# Fitting a minibinder to a ketoacyl reductase

How can a small protein cover a site where aromatic rings lie close to charged arginines and exposed backbone? It must bury nonpolar surface while leaving polar groups with partners or access to water. Here a 70-residue minibinder faces that problem on the 3-oxoacyl-[acyl-carrier protein] reductase of Umezawaea.

Target sequence: MTKVCVVSGSARGLGAAIAERMSEAGYAVVGLDLGYPEDRDLSTLPDEAKPGVYPVHGDISDRDAVLKLVAVVNERLGGPHVVVNNAAWIHYALLPDVEEEVLDRMIAIGIKGMVWLSQGAAKAMGDDGGSIINITSITSTTGFPRATMYGALKGAGASMTRQLAVELAPNGIRVNAVAPGFVPTPGSLDVVDAAGVDRRQSRTPLRLATPLDIANAVAFLASDQAGAITGQTLVVDGGLTVSL

Starting binder: SSEEQVDEVVNIINDNDIESVAITSAKSNDDGTVTLILEIITAKGKKFIKTVTIPEDDPLVDFLWFIAGN

All structures and binding outcomes here are computed, with nothing measured. Each trial edits the incumbent, the best design so far. Edits always concern the binder, and residues numbered above 70 always belong to the target.

## The helices and the aromatic patch

Trial 1. If the starting binder acquires V10->I, L60->R and G69->F, which way does binding move?

Prediction: Downward, most likely, so the starting design stays.

Binder V10, in helix 1, rests on target Y92, and L60, in helix 2, on P145. G69 in the tail only grazes target V183 through T185. The variant cannot be placed reliably, so its contacts are unknown. An arginine near target R146 may be repelled, and phenylalanine may crowd the tail.

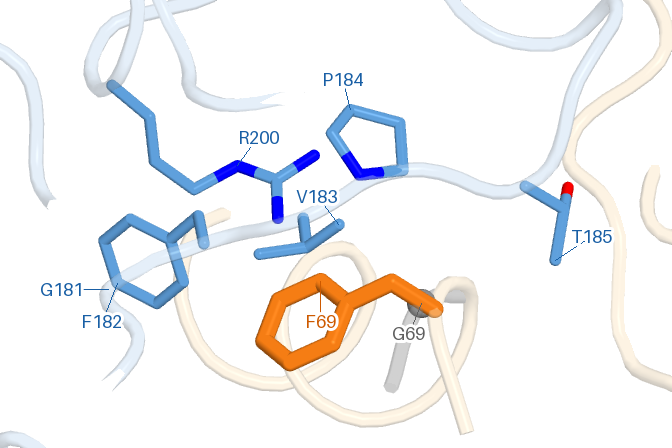
G69->F is shown near target V183, P184 and T185, with the old side chain gray, the new one orange and target residues blue. In every panel, a dashed line is a polar contact in that particular model; a bond that most other predictions lack is treated as absent in the text.

Trial 2. Are L60->H, D62->W and F66->Y deleterious to binding?

Prediction: No, they are advantageous, and all three enter the incumbent.

Binder H60 still touches target P145 and adds a hydrogen bond to R146. Position 62 trades salt bridges with R199 and R203 for packing against those arginines, F144 and F182. Y66 keeps the ring's contacts with T139, F144, Y150 and F182 while adding hydrogen bonds to S137 and Y150. Broader burial and a well-paired hydroxyl plausibly outweigh the lost salt bridges, including that between binder E3 and target R146.

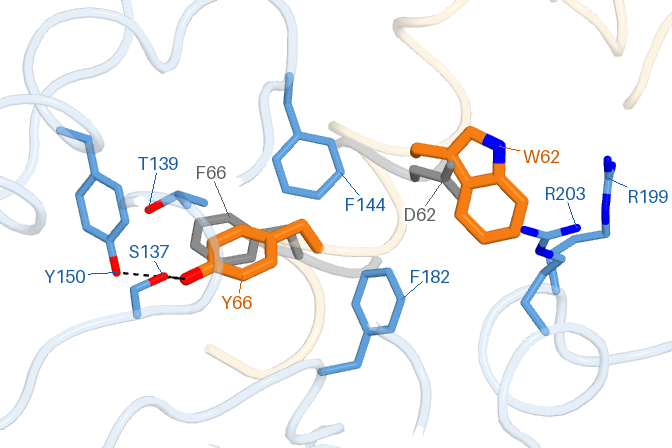
F66->Y and D62->W are shown with target S137, F144, Y150, F182, R199 and R203.

Trial 3. Are V10->E, Y66->E and G69->Q favourable or unfavourable for binding?

Prediction: Strongly unfavourable, and the incumbent stands.

Binder V10 lies against target Y92 and R146, Y66 sits among aromatic rings, and G69 makes little contact. No dependable pose emerges for the variant. A likely cost is stripping water from glutamates placed where uncharged side chains pack.

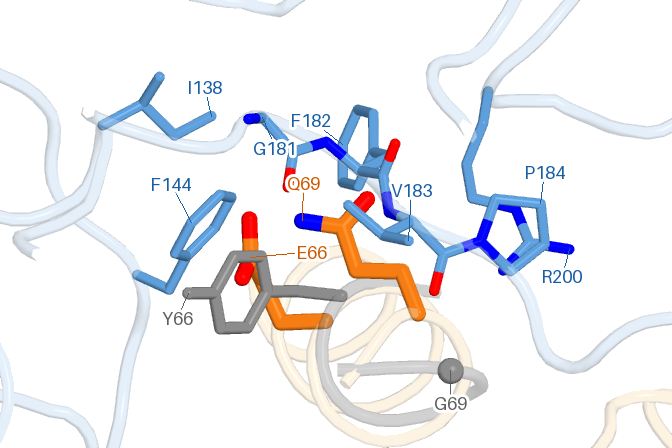
Y66->E and G69->Q are overlaid on the incumbent's pose near target F144, F182, V183 and P184.

Trial 4. Is complex formation favoured or disfavoured by H60->D and Y66->M?

Prediction: Heavily disfavoured, so neither edit is kept.

Binder D60 forms a salt bridge with target R146 but leaves P145. M66 touches Y92, F144 and F182, without the tyrosine's hydrogen bonds to S137 and Y150. This suggests that a flexible nonpolar chain is a poor substitute for a ring with a polar tip, though D60 may share the blame.

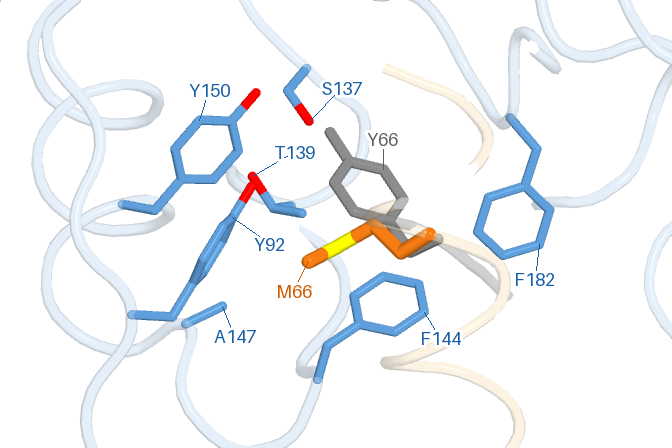
Y66->M is shown among target Y92, S137, F144, Y150 and F182.

Trial 5. Do I13->W, N14->H and W62->N weaken or strengthen the binder's grip?

Prediction: They weaken it greatly and are dropped.

Binder W13 keeps contact with target Y92 and reaches I90, while H14 adds a hydrogen bond to H91. However, binder V10 leaves Y92, and N62 retains F144 and F182 but loses R199 and R203. Losing the broad tryptophan surface may cost more than helix 1 gains.

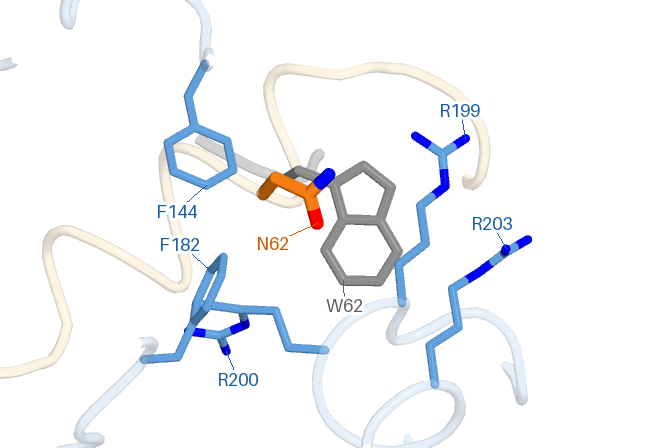
W62->N is shown with target F144, F182, R199 and R203.

## Helix 2 and the arginine-rich edge

Trial 6. How does binding shift if the binder takes on E56->D and W65->Y?

Prediction: It probably strengthens, and both edits are carried forward.

In a binder loop, the shorter D56 keeps the salt bridge to target R199 with less packing. Y65 gives up L189 but still lies along D198, R199 and R200, and adds a hydrogen bond to the R199 backbone. That bond may explain the gain, although neither edit is tested alone.

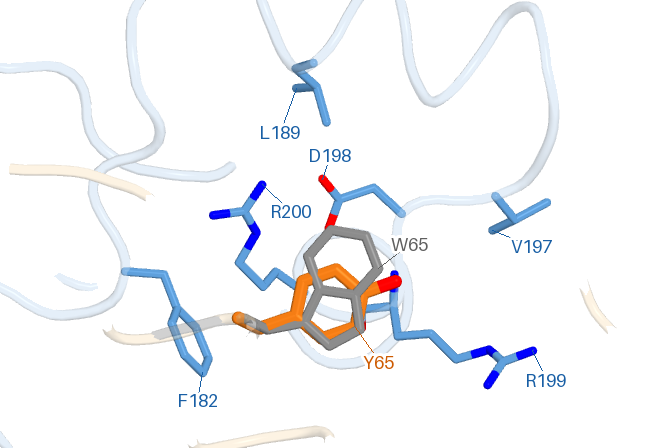
W65->Y is shown beside target L189, D198, R199 and R200.

Trial 7. With V34->I, H60->Y and Y66->M, which direction does binding take?

Prediction: Sharply downward, most likely, leaving the incumbent unchanged.

Binder I34, in strand 2, reaches target V197. Y60 still covers P145 and R146 but lacks histidine's hydrogen bond, and M66 again loses S137 and Y150. A second setback for methionine, with different companions, points toward position 66.

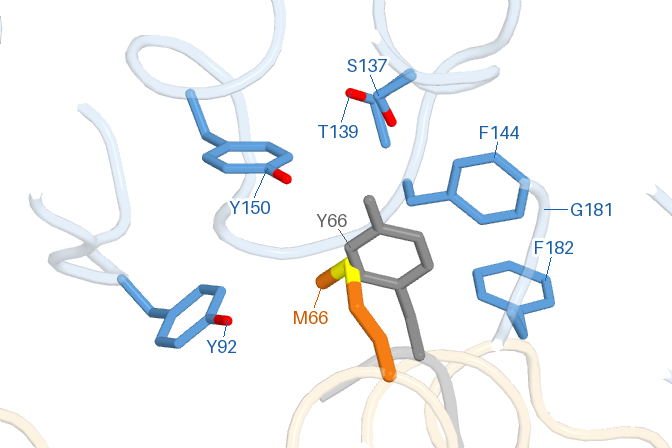
Y66->M is shown with target Y92, S137, Y150 and F182.

Trial 8. Do H60->D, W62->D and Y66->F harm binding?

Prediction: Yes, severely, and none is retained.

The new aspartates pair with target R146, R199 and R203, but packing on P145 and the arginines is lost at these positions, as is binder D56's salt bridge. F66 keeps the ring contacts without the hydroxyl's hydrogen bonds. Matching charges apparently cannot make up for these losses.

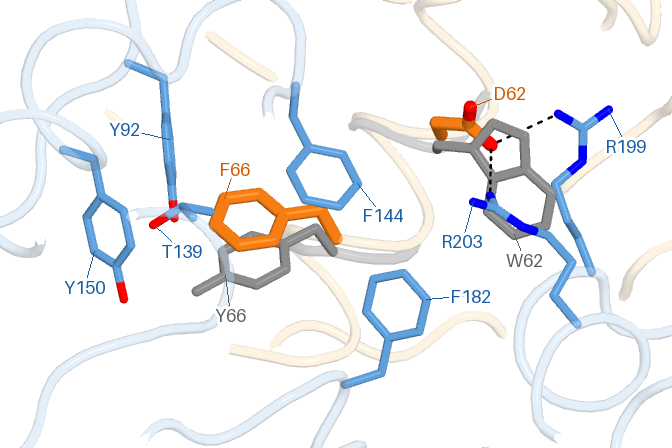
Y66->F and W62->D are shown with target F144, Y150, F182, R199 and R203.

## The first strand and the surrounding surface

Trial 9. Is the combination of N14->L, S28->T and F63->T favourable or unfavourable?

Prediction: Very unfavourable, so the incumbent remains.

Binder N14 hydrogen-bonds to target H91 and the Y92 backbone, S28 bonds to R199, and F63 spans Y92, P145 and R146. The variant has no trustworthy placement. Leucine's side chain cannot hydrogen-bond and threonine cannot cover a ring's area, so either could contribute.

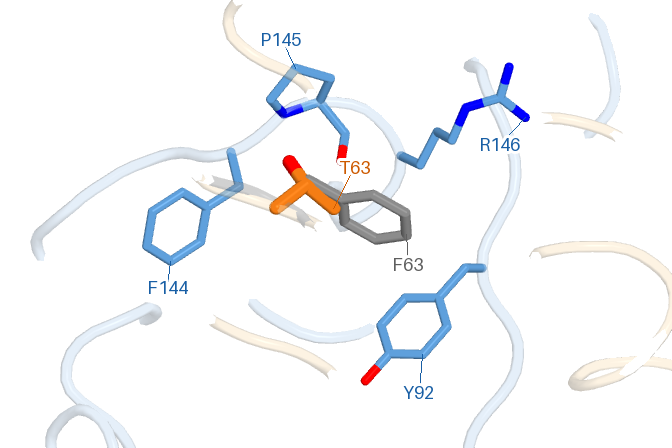
F63->T is overlaid on the incumbent's pose beside target Y92, F144, P145 and R146.

Trial 10. Do E19->W, A26->K and D56->Y favour or disfavour the complex?

Prediction: They strongly disfavour it and are discarded.

On binder strand 1, W19 and K26 replace glancing contacts with packing on target R12 and D198, respectively. Y56 touches R199 but forfeits the salt bridge, and binder Y65 loses its hold on R199 too. Removing acids and adding lysine may suit this arginine-rich surface poorly.

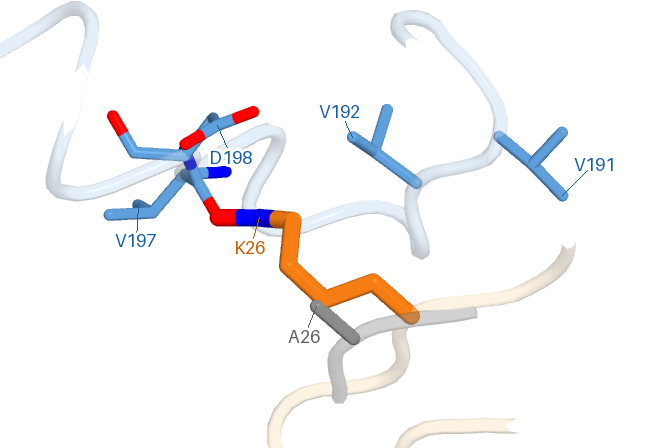
A26->K is shown near target V191, V192, V197 and D198.

Trial 11. Do I23->F and H60->F tighten or loosen the grip?

Prediction: They loosen it considerably, and the incumbent holds.

Binder F23 keeps target V192 and adds S188. F60, however, only brushes R146, losing histidine's hydrogen bond and its seat on P145. Binder V6 and A22 also lose packing. A compact polar ring seems to suit position 60 better, though F23 may also disturb the fit.

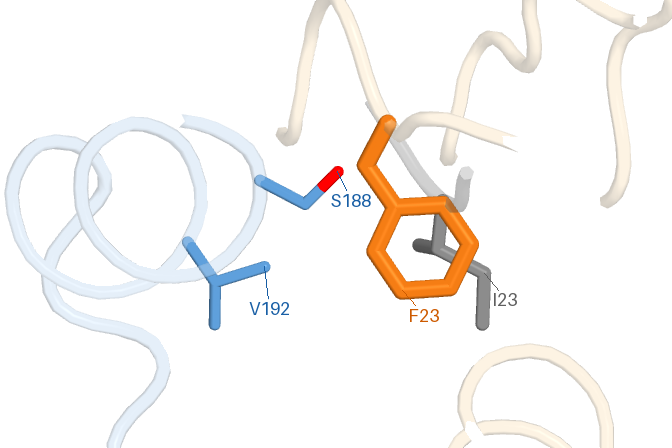
I23->F is shown with target S188 and V192.

Trial 12. How does binding respond to I23->D, D56->N and A68->E?

Prediction: It likely weakens a great deal, so the edits are set aside.

In the incumbent, I23 touches target V192, D56 pairs with R199, and the A68 backbone bonds to R200. The variant's pose is too uncertain to explain the result. Charging a nonpolar contact, neutralising a salt bridge and enlarging a tail residue are all possible costs.

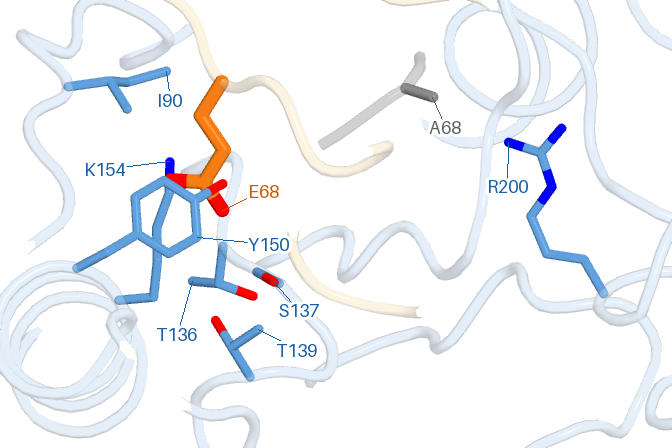
A68->E is overlaid on the incumbent's pose with target S137, Y150, K154 and R200.

## The tail and the helical face

Trial 13. If the incumbent acquires S28->D, L38->F and N70->M, where does binding go?

Prediction: Upward, most likely, and all three edits are adopted.

Binder D28 turns a hydrogen bond with target R199 into a salt bridge. M70 preserves the backbone bond to V183 and extends onto target G13, L14, T185, P186 and P211, a largely nonpolar patch that should suit methionine. Binder A26 gains a backbone bond to V197. Position 38 has no consistent target contact before or after, so contacts cannot explain any effect it has.

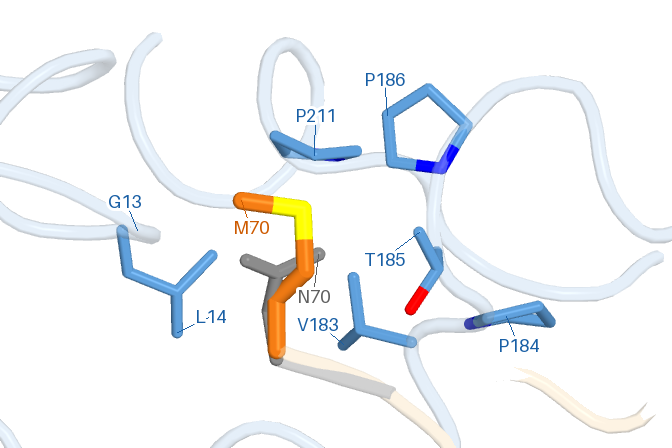
N70->M is shown with target G13, L14, V183, T185, P186 and P211.

Trial 14. Are S20->N and A68->E deleterious?

Prediction: Yes, they are deleterious, and neither is kept.

Binder N20 gains a hydrogen bond to target T185. E68 lies against P184 and T185, bonds to S188 and pairs with R200. Yet binder Y65 and M70 lose their bonds to the target backbone, suggesting that the new contacts displace more useful ones.

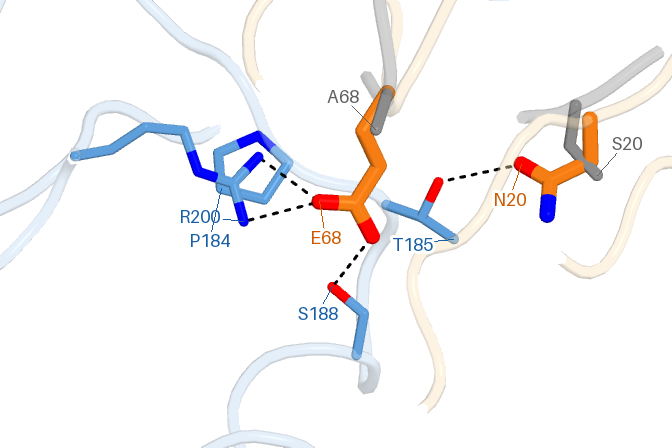
A68->E and S20->N are shown with target P184, T185, S188 and R200.

Trial 15. Are N14->H and I18->W favourable or unfavourable for binding?

Prediction: Markedly unfavourable, and the incumbent stays.

Binder H14 adds contacts with target H91 and Y92, but its neighbours V10 and I13 come off Y92. Loop residue W18 loses the backbone bond that I18 makes to target R12 and scarcely meets the surface. Both H14 variants separate V10 from Y92, so histidine may shift helix 1.

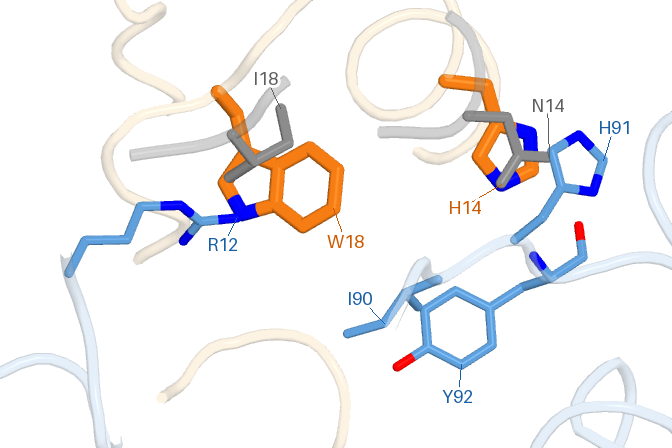
N14->H and I18->W are shown with target R12, I90, H91 and Y92.

Trial 16. Is complex formation favoured or disfavoured by Y65->W and Y66->F?

Prediction: Disfavoured, so both tyrosines remain.

The restored starting rings pack against the same target residues as the tyrosines. What disappears at these positions is hydrogen bonding to the R199 backbone, S137 and Y150. This supports a role for the hydroxyls without separating them, although binder A26, D56 and M70 also lose contacts.

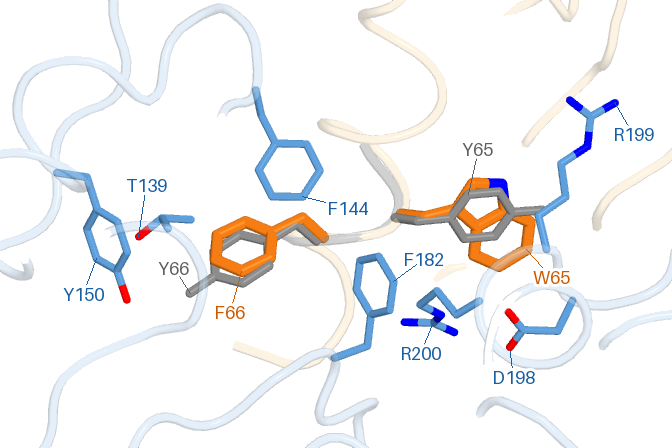
Y66->F and Y65->W are shown with target F144, Y150, F182, D198, R199 and R200.

## The whole interface

The best design comes from trial 13 and is predicted to bind far better than the start. It carries S28->D, L38->F, E56->D, L60->H, D62->W, W65->Y, F66->Y and N70->M.

Final binder: SSEEQVDEVVNIINDNDIESVAITSAKDNDDGTVTLIFEIITAKGKKFIKTVTIPDDDPHVWFLYYIAGM

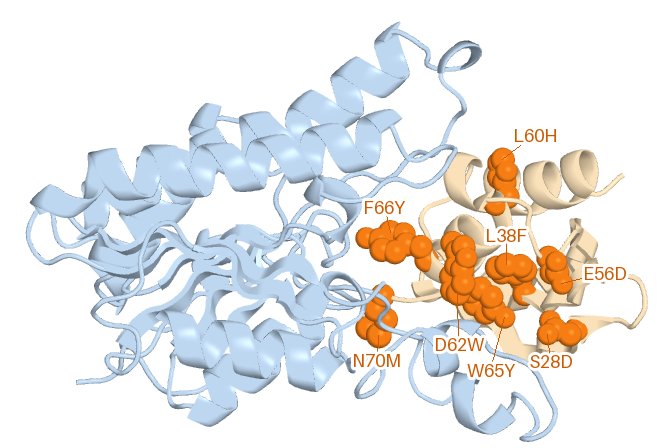
The final complex shows the target in pale blue and the binder in pale orange, with side chains that differ from the start as orange spheres.

What does this target want from a binder? Because edits always come in groups, each preference is an inference. The predictions favour an aromatic face on helix 2: H60 against target P145 and R146, W62 spanning phenylalanines and arginines, F63 beside Y92, and tyrosines at 65 and 66 with partners for their hydroxyls. Y66 has the most support, since every variant replacing it fares worse.

Around that core, the predictions favour aspartates at binder positions 28 and 56 for target R199, a flexible nonpolar side chain at 70, and retaining V10, I13 and N14 beside target H91 and Y92. They argue against trading the rings at 60 and 62 for acids simply because arginines are near, and against enlarging A68 or G69. Added bulk or new contacts at the rim bring no predicted benefit in variants that give up established packing and hydrogen bonds.